Client: The target is large ribosomal subunit protein bL17 from Candidatus Saccharibacteria: MHRHGYKGRKFGRERDQRRALLKGLATSLVIHGKIETTLPKAKETLRYTEKLITKAKKGDLHNRRQVMAKLGNIDAANKLVDVIAPQLSKRNSGHLRVERTRIRQGDAAEMATIEFVDEIKHESEDK

The starting design is a 64-residue minibinder: PSLEERLIALLESMETEADKLAAYLAFMDRAEREIPPTEAGEARLQRLYNAFQRHMKEWQAENQ

A model of the two together, with the target as the first chain:
């Protein structure tokens, strides 16, 4: 296989696909509070989402926009900032944990859950 | 037209949630640079955010 023309497009597309995956996983985590994925992806999602939690805890419009951009989902961003982050005020970090669950059949992938360490009320009580 | 009216017109010109979100983010980046960091300026930014949220809520209800 020649390298001509593939370098920029393939590299850029793979990075874009990875970002889209992380956005989706972080969004699902925020909406559902707990997700299962492969161990490497769970660790990446933890780091990605911890940064978003830090921004969400600041709560101003500037940081909310950054959360919106990083999640690509308006409802998830607003939930993180308005509902979840206020419940995390006692922590400076370590808001999420990753726990290995099982080895997936077929490809022997290590699976893990990622979830909020603290019990989070996910329903909006403010109408 | 007011900034709020300009934002809503921009959002109405977009077809998808992704395009509307991208347009809002770009609009607000510009507005934040141009609007003074005063109490009045923050109130203007808040009104733009509220208008965006109202638009998206209504649009989502109509398209679901």
């Amino acid at each position: 296989m020649h390298r001509h023309g593939y370098k920029g497009r393939k590299f850029g597309r793979e990075r874009d696909q990875r970002r889209a995956l992380l956005k989706g996983l972080a969004t699902s985590l925020v909406i559902h509070g707990k997700i299962e994925t492969t161990l490497p992806k769970a660790k990446e999602t933890l780091r990605y989402t911890e940064k978003l939690i830090t921004k969400a805890k600041k709560g101003d419009l500037h940081n909310r926009r950054q959360v919106m951009a990083k999640l690509g989902n308006i409802d998830a961003a607003n939930k993180l900032v308005d509902v979840i982050a206020p419940q995390l005020s006692k922590r400076n970090s370590g808001h999420l944990r990753v726990e290995r669950t099982r080895i997936r059949q077929g490809d022997a992938a290590e699976m893990a859950t990622i979830e909020f360490v603290d019990e989070i009320k996910h329903e909006s009580e403010d109408k | 037209p007011s900034l709020e009216e300009r934002l809503i017109a921009l959002l109405e010109s977009m077809e998808t949630e992704a395009d509307k979100l991208a347009a809002y983010l770009a609009f607000m980046d510009r507005a934040e640079r141009e609007i003074p960091p005063t109490e009045a300026g923050e109130a203007r930014l808040q009104r733009l955010y509220n208008a965006f949220q109202r638009h998206m809520k209504e649009w989502q209800a109509e398209n679901q």

Where do they meet?

Consultant: Every structure and outcome here is a computed prediction, not a measurement. Binder helices 2 and 3 cover a mostly helical site, from target L61 to N78. Binder Y24, L25 and M28 lie against target R65, while D29 and E32 form salt bridges with it. Binder E17, L21, F52 and M56 gather around the target's hydrophobic I74.

Client: True or false: Y24L is predicted to weaken binding.

Consultant: True, it does. Binder Y24 rests against target R65, whereas leucine only grazes target M68. The broad ring probably covers the arginine in a way the smaller side chain cannot.

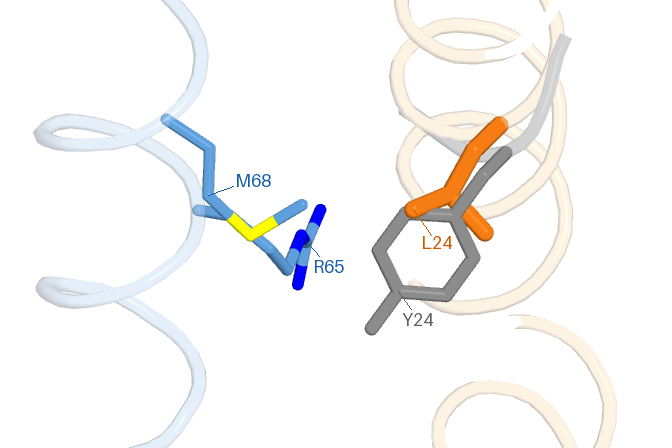
Y24L with target R65 and M68, showing the old side chain in gray, the new one in orange and target residues in blue. Only one of the repeated predictions is pictured each time, with dashes for its possible hydrogen bonds; the text goes by what most predictions agree on, which may be fewer bonds.

Client: How would you classify E32Y: affinity-enhancing, affinity-reducing or neutral?

Consultant: Strongly affinity-reducing, by prediction. Binder E32 pairs with target R65, and tyrosine removes the negative charge. The variant has no reliable placement on the target, so blaming the lost salt bridge is an inference.

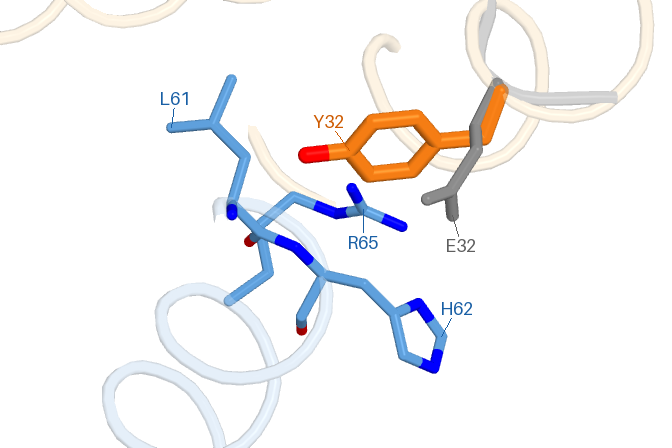
E32Y laid onto the earlier design's pose, with target L61, H62 and R65.

Client: Does D29Y give better affinity than the running best?

Consultant: No, far poorer predicted affinity. Binder D29 also bridges to target R65, and with tyrosine the binding arrangement becomes uncertain. Lost charge, added bulk or both could be responsible.

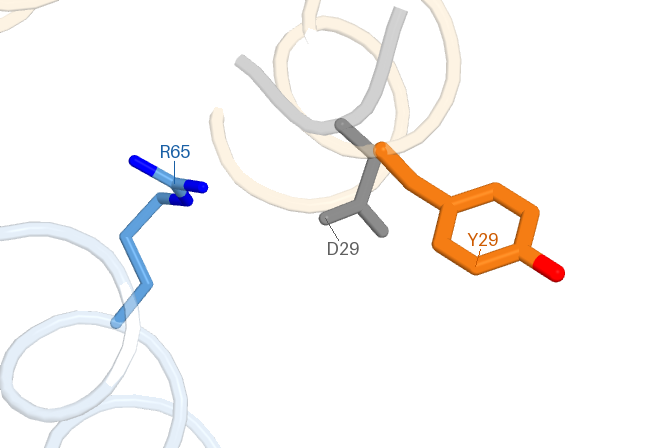
D29Y with target R65.

Client: Gain, loss or no change from D19E?

Consultant: Essentially no change in modelled binding. Although position 19 is on binder helix 2, neither acid keeps contact with the target. The substitution is not kept.

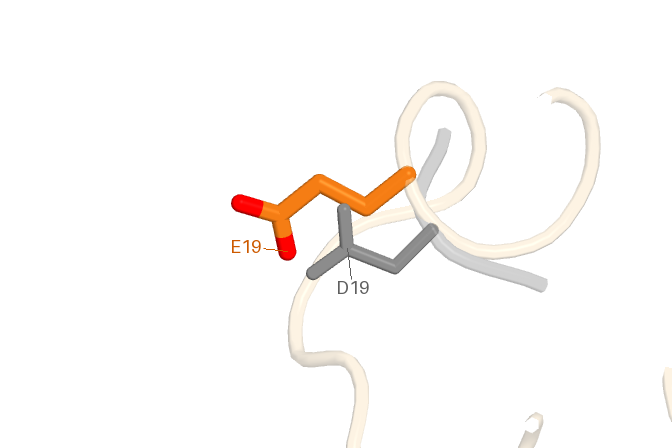
D19E, with no target residue close enough to draw.

Client: Is L25M an improvement over the running best?

Consultant: No, it's predicted to be a large step backward. Binder L25 fits against target R65 and A69, while the methionine variant cannot be placed with confidence. Both residues are hydrophobic, which suggests that leucine's branched shape matters.

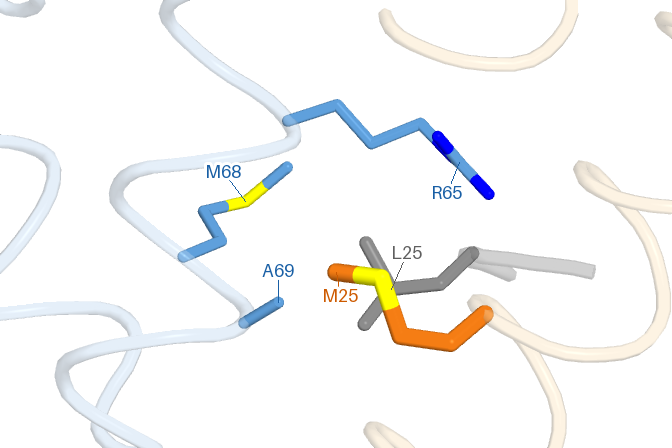
L25M with target R65, M68 and A69.

Client: True or false: Q60Y makes this a weaker binder.

Consultant: False; computed binding barely shifts. Q60, on binder helix 3, brushes target D75, and tyrosine brushes both I74 and D75. Such glancing contact apparently adds little, and the starting design remains the running best.

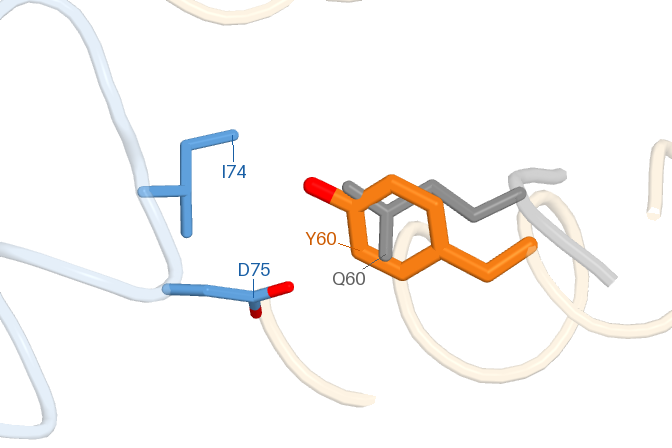
Q60Y with target I74 and D75.

Client: Is L45F affinity-enhancing, affinity-reducing or neutral?

Consultant: It is predicted to reduce affinity sharply. L45, on binder helix 3, only skims target L61, yet phenylalanine leaves no dependable pose. That slight contact doesn't explain the loss, though the ring might crowd the interface or the binder's own core.

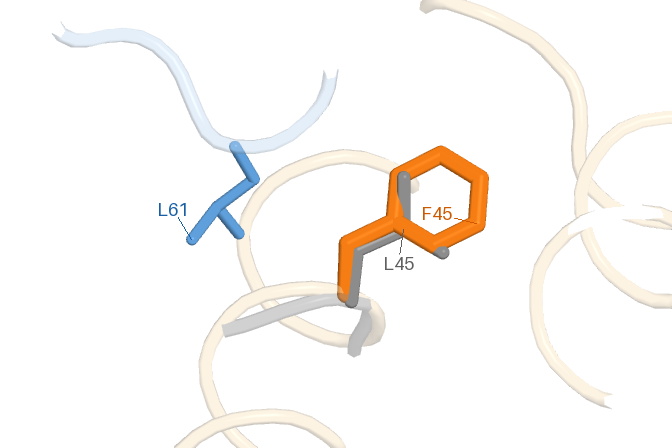
L45F with target L61.

Client: Does M28D give better affinity than the running best?

Consultant: No, poorer affinity is expected. Binder M28 lies against target R65; aspartate keeps contact and even adds a salt bridge. Perhaps another acid beside binder D29 and E32 costs more in repulsion or lost hydration than the bridge returns.

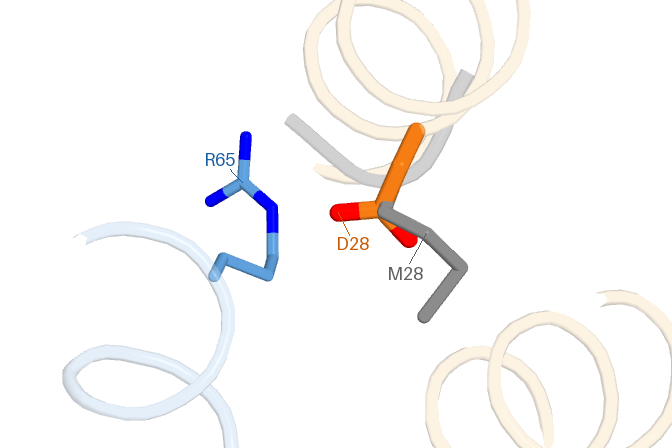
M28D with target R65.

Client: Gain, loss or no change from Q60R?

Consultant: A predicted gain, and this becomes the running best. Where glutamine hardly reaches target D75, the long, positive arginine forms a salt bridge. Charge pairing likely supplies what glutamine and tyrosine lack. Elsewhere, binder Q46 gains contact with target L61, and binder F52 loses contact with target M68.

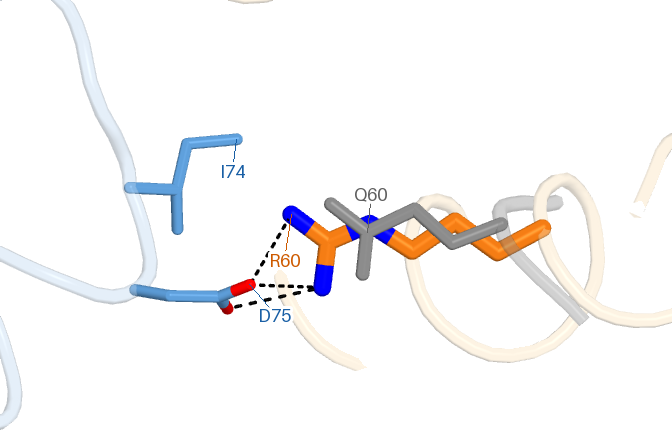
Q60R with target I74 and D75.

Client: Is D29Q an improvement over that running best?

Consultant: No, modelled binding takes a big step backward. Glutamine cannot make binder D29's salt bridge to target R65, and no trustworthy pose emerges. Since glutamine and tyrosine both fare badly, the missing charge is the likelier cause.

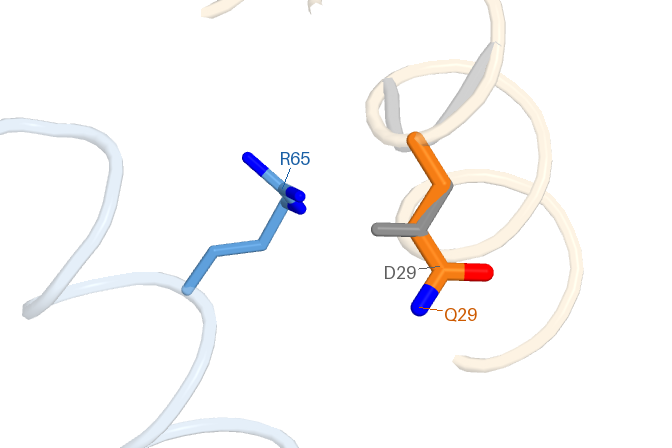
D29Q laid onto the earlier design's pose, with target R65.

Client: True or false: I35L weakens binding.

Consultant: False; predicted binding is about the same. Position 35 lies in a binder loop, where neither isomer steadily touches the target. Isoleucine stays.

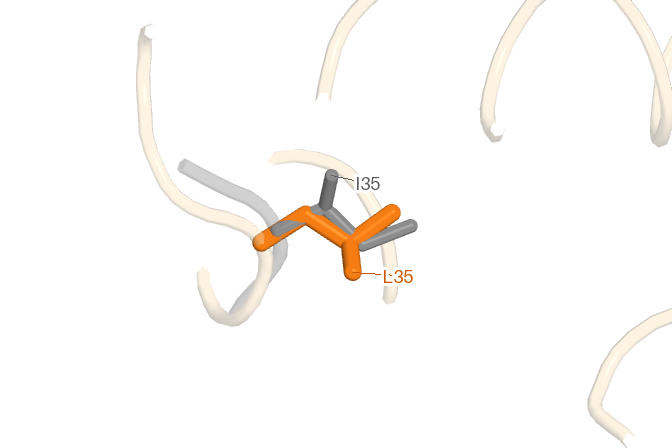
I35L, with no target residue near enough to show.

Client: How would you classify Q53M for affinity?

Consultant: Affinity-enhancing, in the prediction. Q53, on binder helix 3, hydrogen-bonds to target N78, while methionine settles against target I74 instead. Extra nonpolar cover there seems worth more than the hydrogen bond. Q53M joins Q60R in the running best.

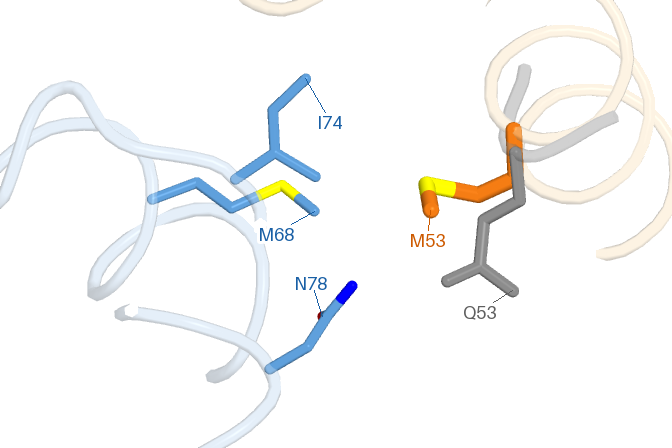
Q53M with target M68, I74 and N78.

Client: Does E32F give better affinity than the running best?

Consultant: No, much poorer computed affinity. Binder E32 now lies against target H62 and hydrogen-bonds to it, besides bridging to target R65. Phenylalanine can make neither polar interaction, and its variant has no convincing placement. As with tyrosine, a ring seems a poor replacement for this acid.

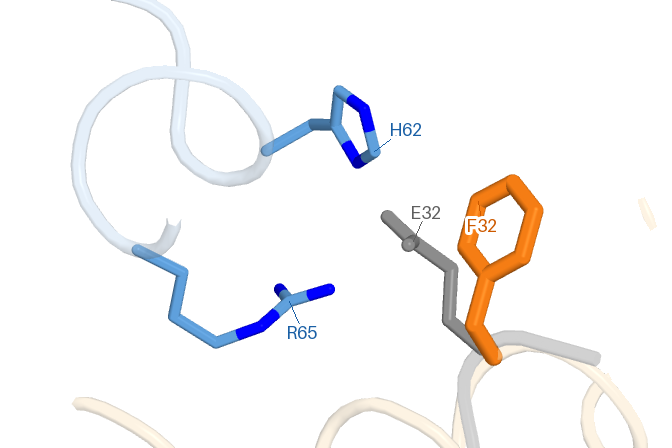
E32F laid onto the earlier design's pose, with target H62 and R65.

Client: Gain, loss or no change from E17S?

Consultant: A loss in expected binding. E17, on binder helix 2, leans on target I74, presumably through the carbon portion of its side chain. Serine appears too short to hold that contact. Binder Y24 picks up target M68, apparently without making up the difference.

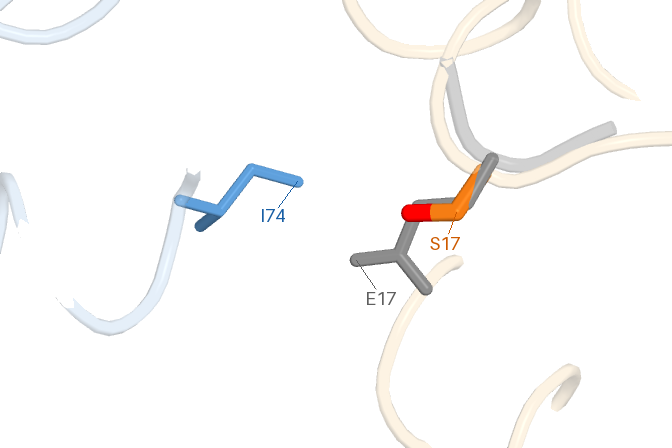
E17S with target I74.

Client: Is L25D an improvement over the running best?

Consultant: No, it's a major predicted setback. Binder L25 now nestles against target R65, M68 and A69, and aspartate leaves the pose unresolved. Despite the nearby arginine, burying a charge on this largely nonpolar surface is probably costly. Together with L25M, this trial suggests that both shape and hydrophobicity count.

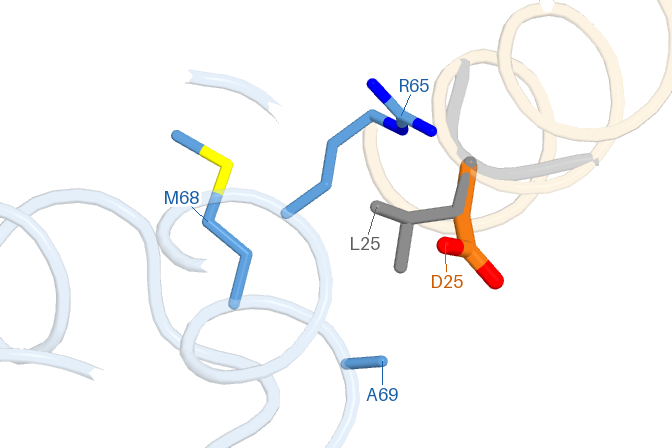
L25D laid onto the earlier design's pose, with target R65, M68 and A69.

Client: True or false: M28L makes this a weaker binder.

Consultant: True, it is predicted to be weaker. Leucine still contacts target R65, but binder E32 no longer rests against target H62. Both leucine and aspartate are shorter and branched, so methionine's reach and flexibility may fit this spot better.

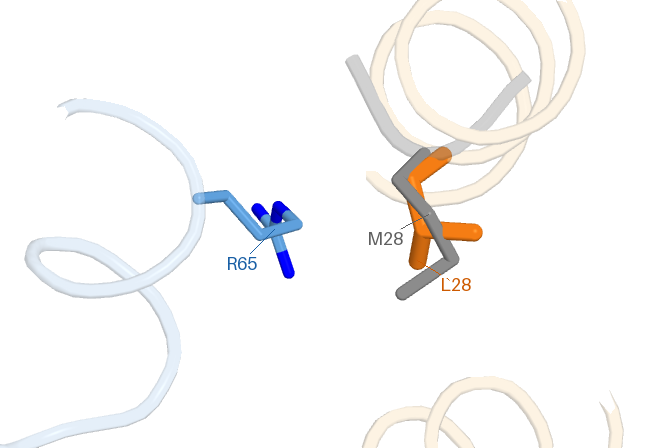
M28L with target R65.

Client: Which design is best overall?

Consultant: Q53M+Q60R, which has a confidently modelled interface and is predicted to bind far better than the start: PSLEERLIALLESMETEADKLAAYLAFMDRAEREIPPTEAGEARLQRLYNAFMRHMKEWRAENQ

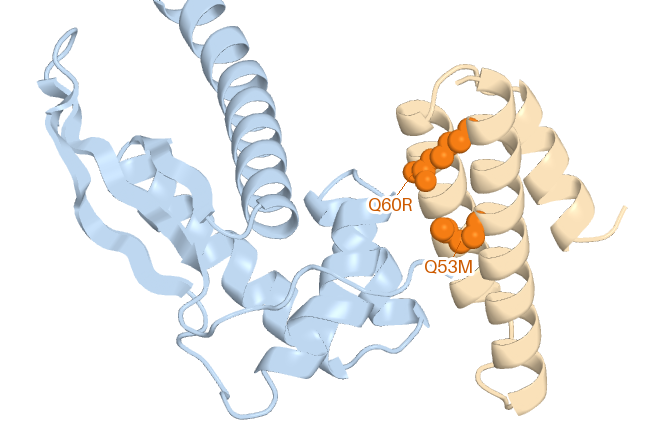
The whole final complex, with the target in pale blue, the binder in pale orange and the Q53M+Q60R side chains as orange spheres.

Client: What does this target want from a binder?

Consultant: Around target R65, the predictions favor acids at binder positions 29 and 32, with aromatic Y24, branched L25 and flexible M28 for packing. D29's salt bridge is not among the final design's contacts, but both replacements tried there are heavily disfavored.

Around target I74, they favor hydrophobic binder L21, F52, M53 and M56, plus the reach of E17. A positive side chain at binder position 60 suits target D75. Binder Y49 lies against target L61 and R64 and hydrogen-bonds to N78, though no trial varies it, or binder L21, F52 or M56.

The predictions argue against neutralizing binder positions 29 or 32, shortening 17, 24 or 28, putting methionine or an acid at 25, and adding a ring at 45. A new salt bridge appears to help where the old side chain does little, as at 60, but not where it replaces a well-fitting hydrophobic residue, as at 28.